The target was a class I SAM-dependent methyltransferase from the Rhizobium/Agrobacterium group. Its binding site combined a helical surface, where nonpolar side chains lay among charged ones, with several neighboring loops.

Target sequence: MKLYESISFDEVHRNILDLLPEPPAAVLDIGAGSGRDAAALCVRGYVVTAVEPAKMLREEAARLHRELPIEWIEDSLPLLRRMGNRQFDLILISAVWMHLTKSTRRSAVHRLGRLLKPGGRVVVTFREGPADPIRAFSPVRLGEVLADSQSAGIQVIRQVEDPDRLERGKSQWTTVVLEKPL

Starting design, a 72-residue minibinder with three helices: MRSEAEIRRDYEEIRREILEAIALLERGDREAARERFLRIFRRLDEDPLLDYSDFREEMLELSRLFEALERR

A model of the two together, with the target as the first chain:
């Protein structure tokens, strides 16, 4: 059965589709939530590890996608302790970053650098802009991401701003792709 | 295709549902809160115009409260 998530994945992540590794490749999905991205990646032939710290979310997502060989793990940024010495070709972090503190974000970038294979990429998507009265989040400054990446020895290779597709509260989505040197 | 106003109304409704689930947990009505959580989860997963990430902090808090009650 084809999963609806594949179509939604291409639309949501249209700005980075050309940067995905050739499958099969090791992919880490951090803050996997309901598993929409993890499932879409799994259907595309990637070897997917999905990290979600919230037990009820993780258990329900695992049940929903139980026919897919997704590895579900309780773990979280910045330490990702359960990842140990594992390395990945792609790390996807969608809409998690704006909920981290500044110091946590800095620690996370350094940890991500160690979890990347040479030439591996991290895709971080986050919202920028003033607080929305319907939802609260801590604004992310792009300069902060750039500085943290430089300190961790990984390179920003793409930066794309995309208006909130619903134009809610002047927020916009930013996608940043980090790459570990060969 | 839903309008921006309709989607905003959906978001307001979902946020209200999350807050009610939290209130149910604070009152100790764990089963009612779980049923509401599952309905919210399914709604967010099944609707491509709704973005789970917009409710991440609230859903994490709800999950933490459930876990705390399980350990008591």

The effect of each change on binding was judged by computation, and the structures were likewise modelled rather than measured. Each variant was made from, and compared with, the best design so far, called the reference.

## Variant 1: F37D and L49Y

F37D with L49Y gave a far worse predicted binder. In binder helix 2, F37 had rested against target M56 and L57, while loop residue L49 only grazed target L166. The variant could not be placed reliably. A carboxylate probably suited that nonpolar patch poorly, although neither replacement was tested alone.

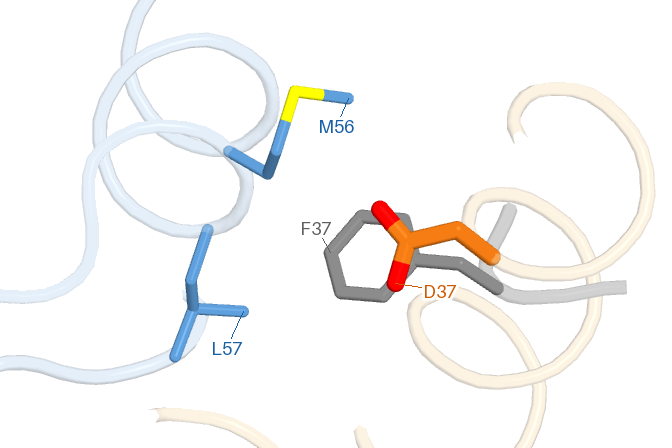
F37D near target M56 and L57, with the old side chain gray, the new one orange and target residues blue. Throughout, dashed lines are the polar contacts of just the one model drawn; the discussion ignores those that don't recur across predictions.

## Variant 2: E4R and D54S

The prediction was that E4R with D54S left binding about unchanged. In binder helix 1, R4 gained a salt bridge to target E167. In helix 3, S54 gave up the aspartate's bridges to target R135 and R168 for a backbone hydrogen bond to R135. Neither replacement was kept.

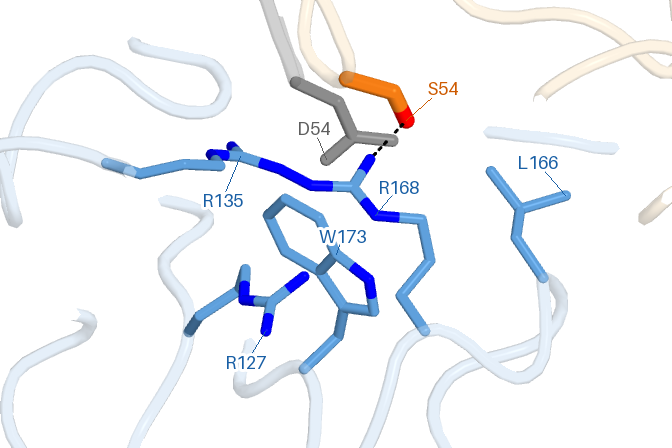
D54S with target R135, R168 and their neighbors.

## Variant 3: S53D

As a result of S53D, predicted affinity was neither gained nor lost. This helix 3 position extended its contact from target A95 to S94 and W173, but binder R56 lost its salt bridge to target E52. The effects may have cancelled, and serine stayed.

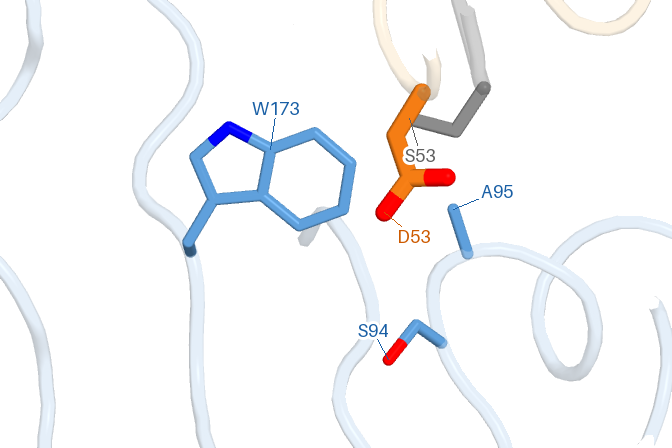
S53D beside target S94, A95 and W173.

## Variant 4: R56L

Under R56L, modelled binding was worse. The helix 3 arginine had paired with target E52, hydrogen-bonded to the target G31 backbone and touched target V96. Leucine could supply neither polar interaction, a likely reason for the loss, though the variant's placement was too uncertain to inspect.

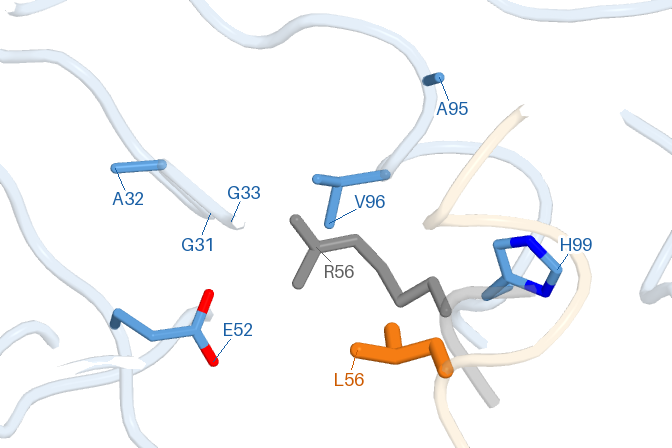
R56L among target residues including G31, E52 and V96.

## Variant 5: L38V

After L38V, the modelled interface was plausibly as stable as before. The helix 2 leucine had leaned on target E60, whereas the shorter valine only brushed target E60 and R63. That packing apparently mattered little, and the reference stood.

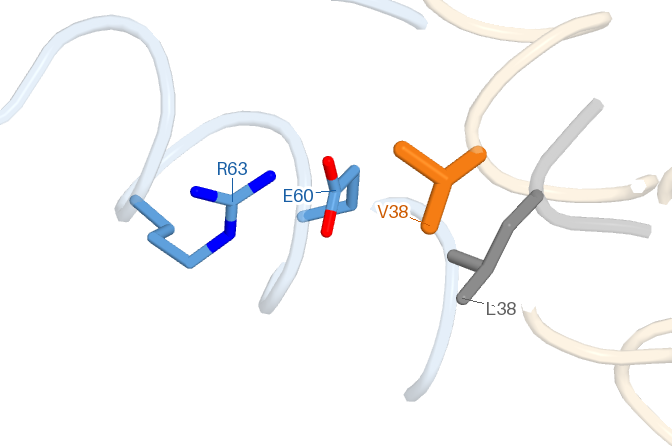
L38V facing target E60 and R63.

## Variant 6: E4R

E4R alone rendered the binder neither more nor less potent in the prediction. Arginine again turned a marginal contact with target E167 into a salt bridge, and was not retained. Such pairs often barely repay the cost of shedding water.

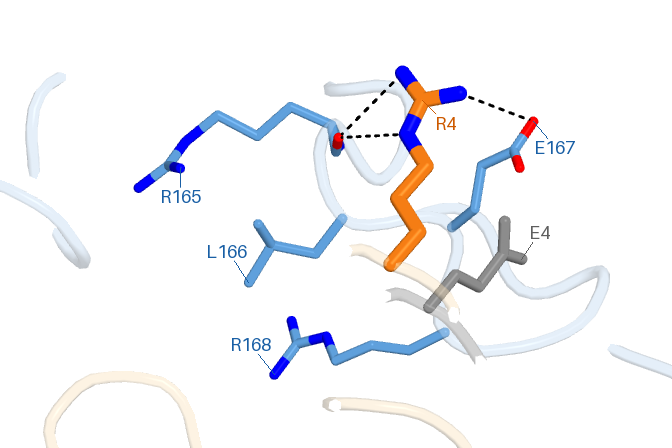
E4R near target E167 and surrounding residues.

## Variant 7: D51E and E70I

D51E with E70I produced a much poorer predicted binder, with no dependable placement. Binder loop residue D51 had lightly touched target R165 and W173, and E70 in helix 3 had paired with target K55. Losing that salt bridge may have hurt, but so may lengthening the loop side chain.

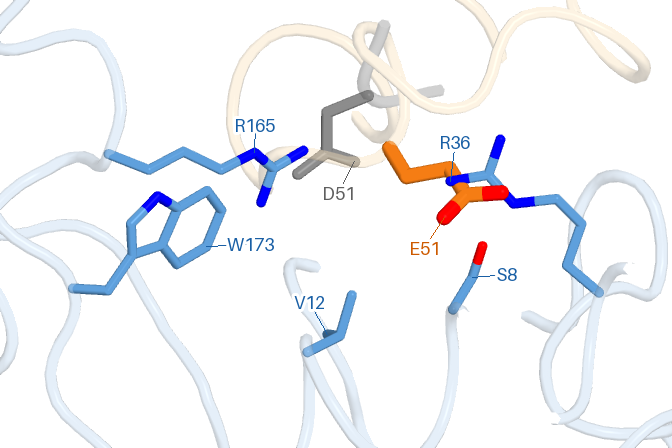
D51E, with the variant laid onto the earlier pose, near target R36, R165 and W173.

## Variant 8: D54T and E61R

The computed expectation was that D54T with E61R strengthened binding. Threonine surrendered the aspartate's bridges to target R135 and R168 and only grazed target R135 and L166. Position 61, also in helix 3, had no steady partner before or after. Elsewhere, binder Y11 gained contact with target R135, and binder D45 a backbone hydrogen bond to target R36. The benefit may have been indirect and could not be assigned to either replacement. Both entered the reference.

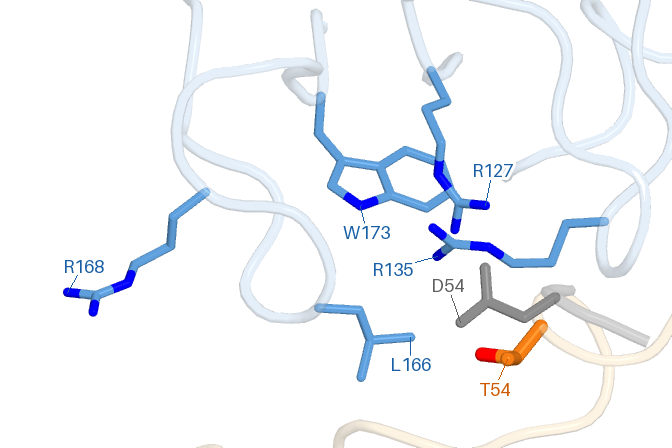
D54T with target R135, L166 and R168.

## Variant 9: E58A

With E58A, much predicted affinity was lost. Alanine in helix 3 settled against target I134, which glutamate had hardly reached, and binder R34 gained contact with target M56, while binder Y11 left target R135. These small changes did not explain so large a drop.

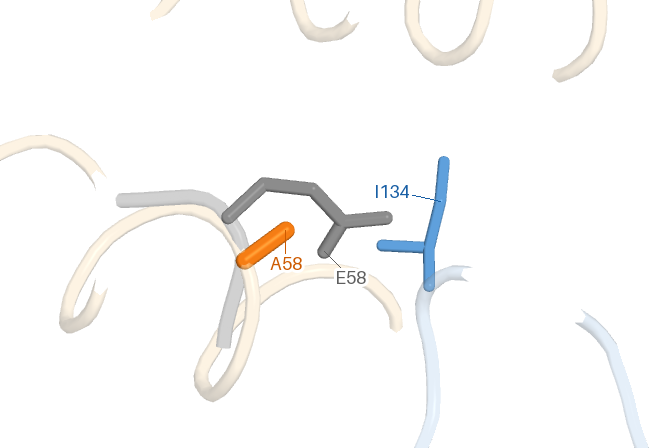
E58A beside target I134.

## Variant 10: Y52F

Under Y52F, computed binding was better. The helix 3 ring kept its contacts with target G33 and L57 and added target S34. Removing the hydroxyl probably let it settle without burying a polar group. This variant became the reference.

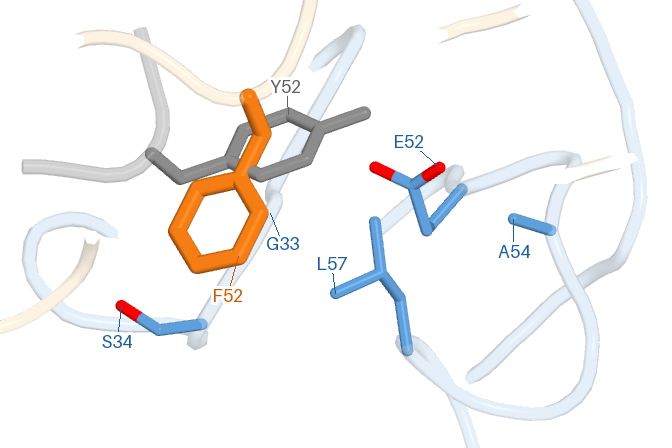
Y52F with target G33, S34 and L57.

## Variant 11: R34I

After R34I, the modelled interface was plausibly more stable. In the reference, this helix 2 arginine had sat near the equally positive target R63, while isoleucine merely skimmed target M56. Relief of repulsion therefore seemed a likelier cause than new packing. R34I was carried forward.

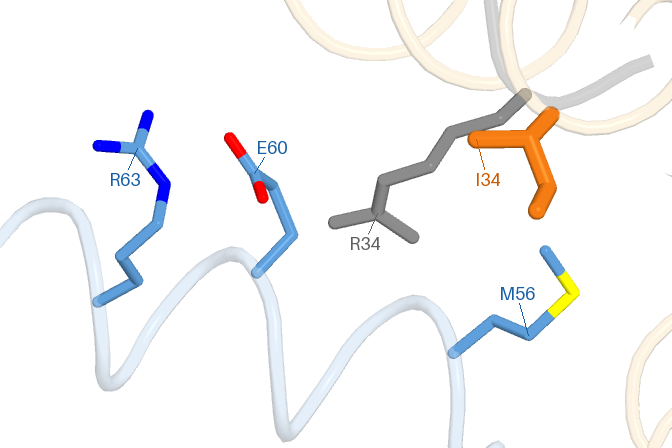
R34I near target M56, E60 and R63.

## Variant 12: L60F

L60F rendered the binder far less potent in the prediction. The helix 3 leucine had fitted against target P53 and A54, but phenylalanine kept only A54. The binder moved, and its helix 1 exchanged partners, with R8 losing target D132 and I134. The ring was probably too bulky.

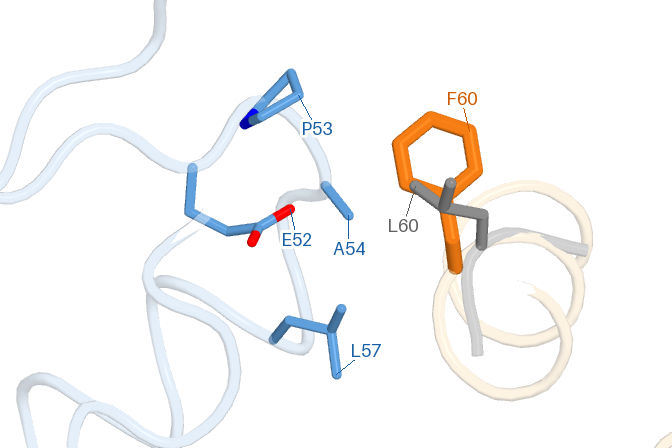
L60F, with the old binder laid onto the new pose, near target P53 and A54.

## Variant 13: L38R and S63A

L38R with S63A made a worse predicted binder. Binder R38 bridged to target E60 but approached the positive target R63. In helix 3, alanine lost the serine's hydrogen bond to the target M56 backbone and its packing against target A54 and K55, and the binder shifted. These losses may have outweighed the new bridge.

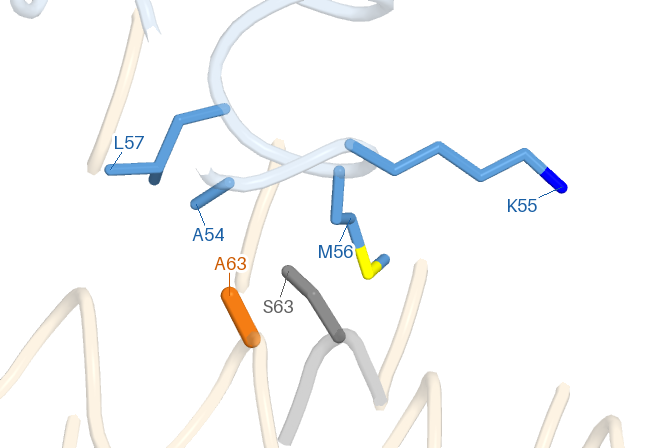
S63A beside target A54, K55, M56 and L57.

## Variant 14: D45L

The prediction was that D45L greatly weakened binding. In binder helix 2, aspartate had hydrogen-bonded to target S34. Leucine still touched S34 and gained packing and a backbone hydrogen bond with target R36, but these apparently could not replace the polar side chain.

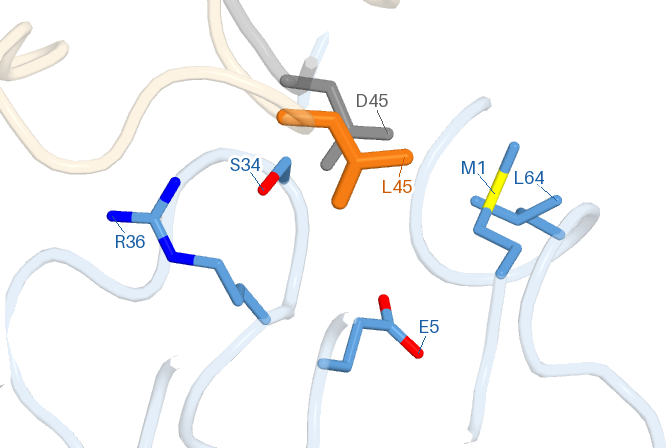
D45L near target S34, R36 and L64.

## Variant 15: L38R and D45L

As a result of L38R with D45L, predicted affinity was lost, though less than with D45L alone. The bond to target S34 was again missing, and the binder repositioned, with L45 reaching target L64 and H65. The bridge from binder R38 to target E60 may have softened the loss.

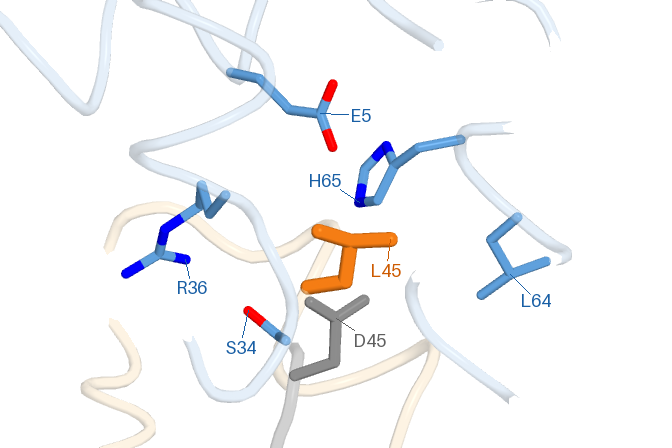
D45L with target S34, R36, L64 and H65.

## Variant 16: F52H

Under F52H, modelled binding was worse. Histidine hydrogen-bonded to the target backbone at G31 and G33 but lost the phenylalanine's contacts with target S34 and L57. Together with Y52F, this suggested that the site preferred a wholly nonpolar ring.

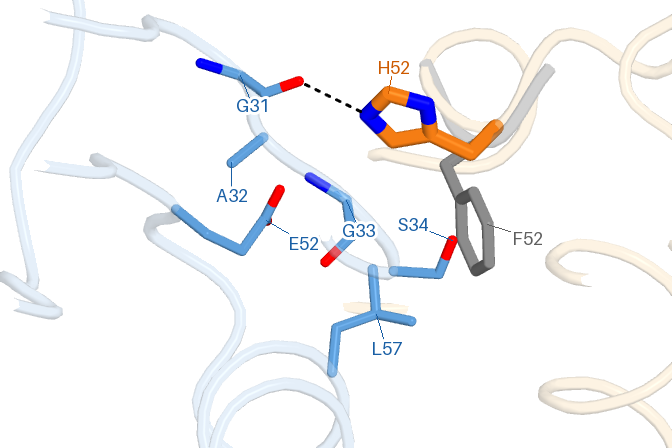
F52H among target G31, G33, S34 and L57.

## Variant 17: E4P

After E4P, the computed interface was plausibly less stable. Proline removed a like-charge encounter with target E167 and touched target L166, while binder S53 lost contact with target H99. Lacking a backbone amide hydrogen, proline may have disturbed helix 1 where arginine had not.

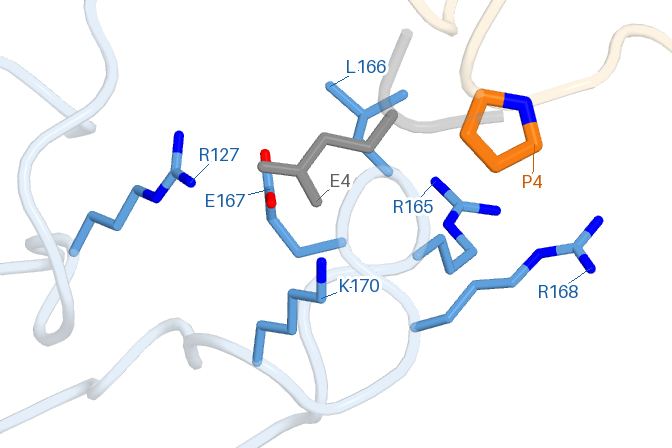
E4P near target L166 and E167.

## Variant 18: S63A

S63A alone rendered the binder far less potent in the prediction. The hydrogen bond to the target M56 backbone vanished, alanine made only glancing contacts, and the binder moved. The serine hydroxyl probably anchored helix 3. The milder loss in variant 13 again suggested partial compensation by L38R.

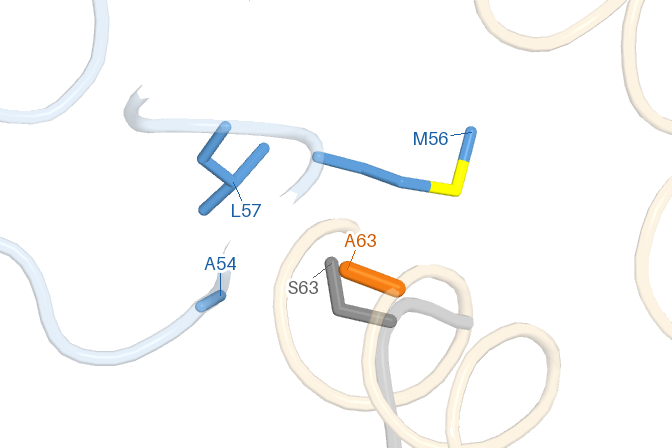
S63A, with the old binder laid onto the new pose, near target A54, M56 and L57.

## What the target favored

The best design was variant 11, which carried R34I, Y52F, D54T and E61R. It was predicted to bind far better than the start, with a confidently modelled interface.

Final sequence: MRSEAEIRRDYEEIRREILEAIALLERGDREAAIERFLRIFRRLDEDPLLDFSTFREEMLRLSRLFEALERR

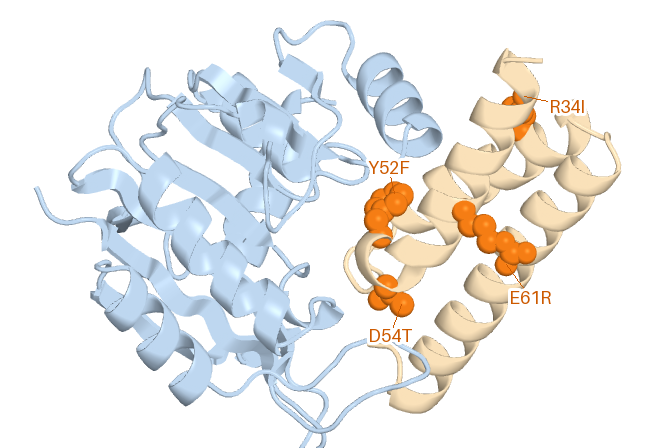
The final complex, with the target pale blue, the binder pale orange and side chains that differ from the start as orange spheres.

The predictions favored a nonpolar core, with binder F37, F41 and F52 gathered around target L57, and a leucine at binder position 60 against target P53 and A54. Small polar side chains appeared to anchor that core: binder D45 bonded to target S34, and binder S63 to the target M56 backbone. The predictions also favored an uncharged isoleucine at binder position 34, T54 together with R61, and keeping R56 and E58, although the final contacts did not explain those last two.

Binder positions 4, 38 and 53 tolerated some change, but an extra salt bridge or hydrogen bond did not ensure better predicted binding. The models disfavored removing either polar anchor, a polar ring at 52, a bulky ring at 60 and proline at 4. More tentatively, since these changes came paired with others, they argued against a charge at 37 and against breaking the bridge from binder E70 to target K55.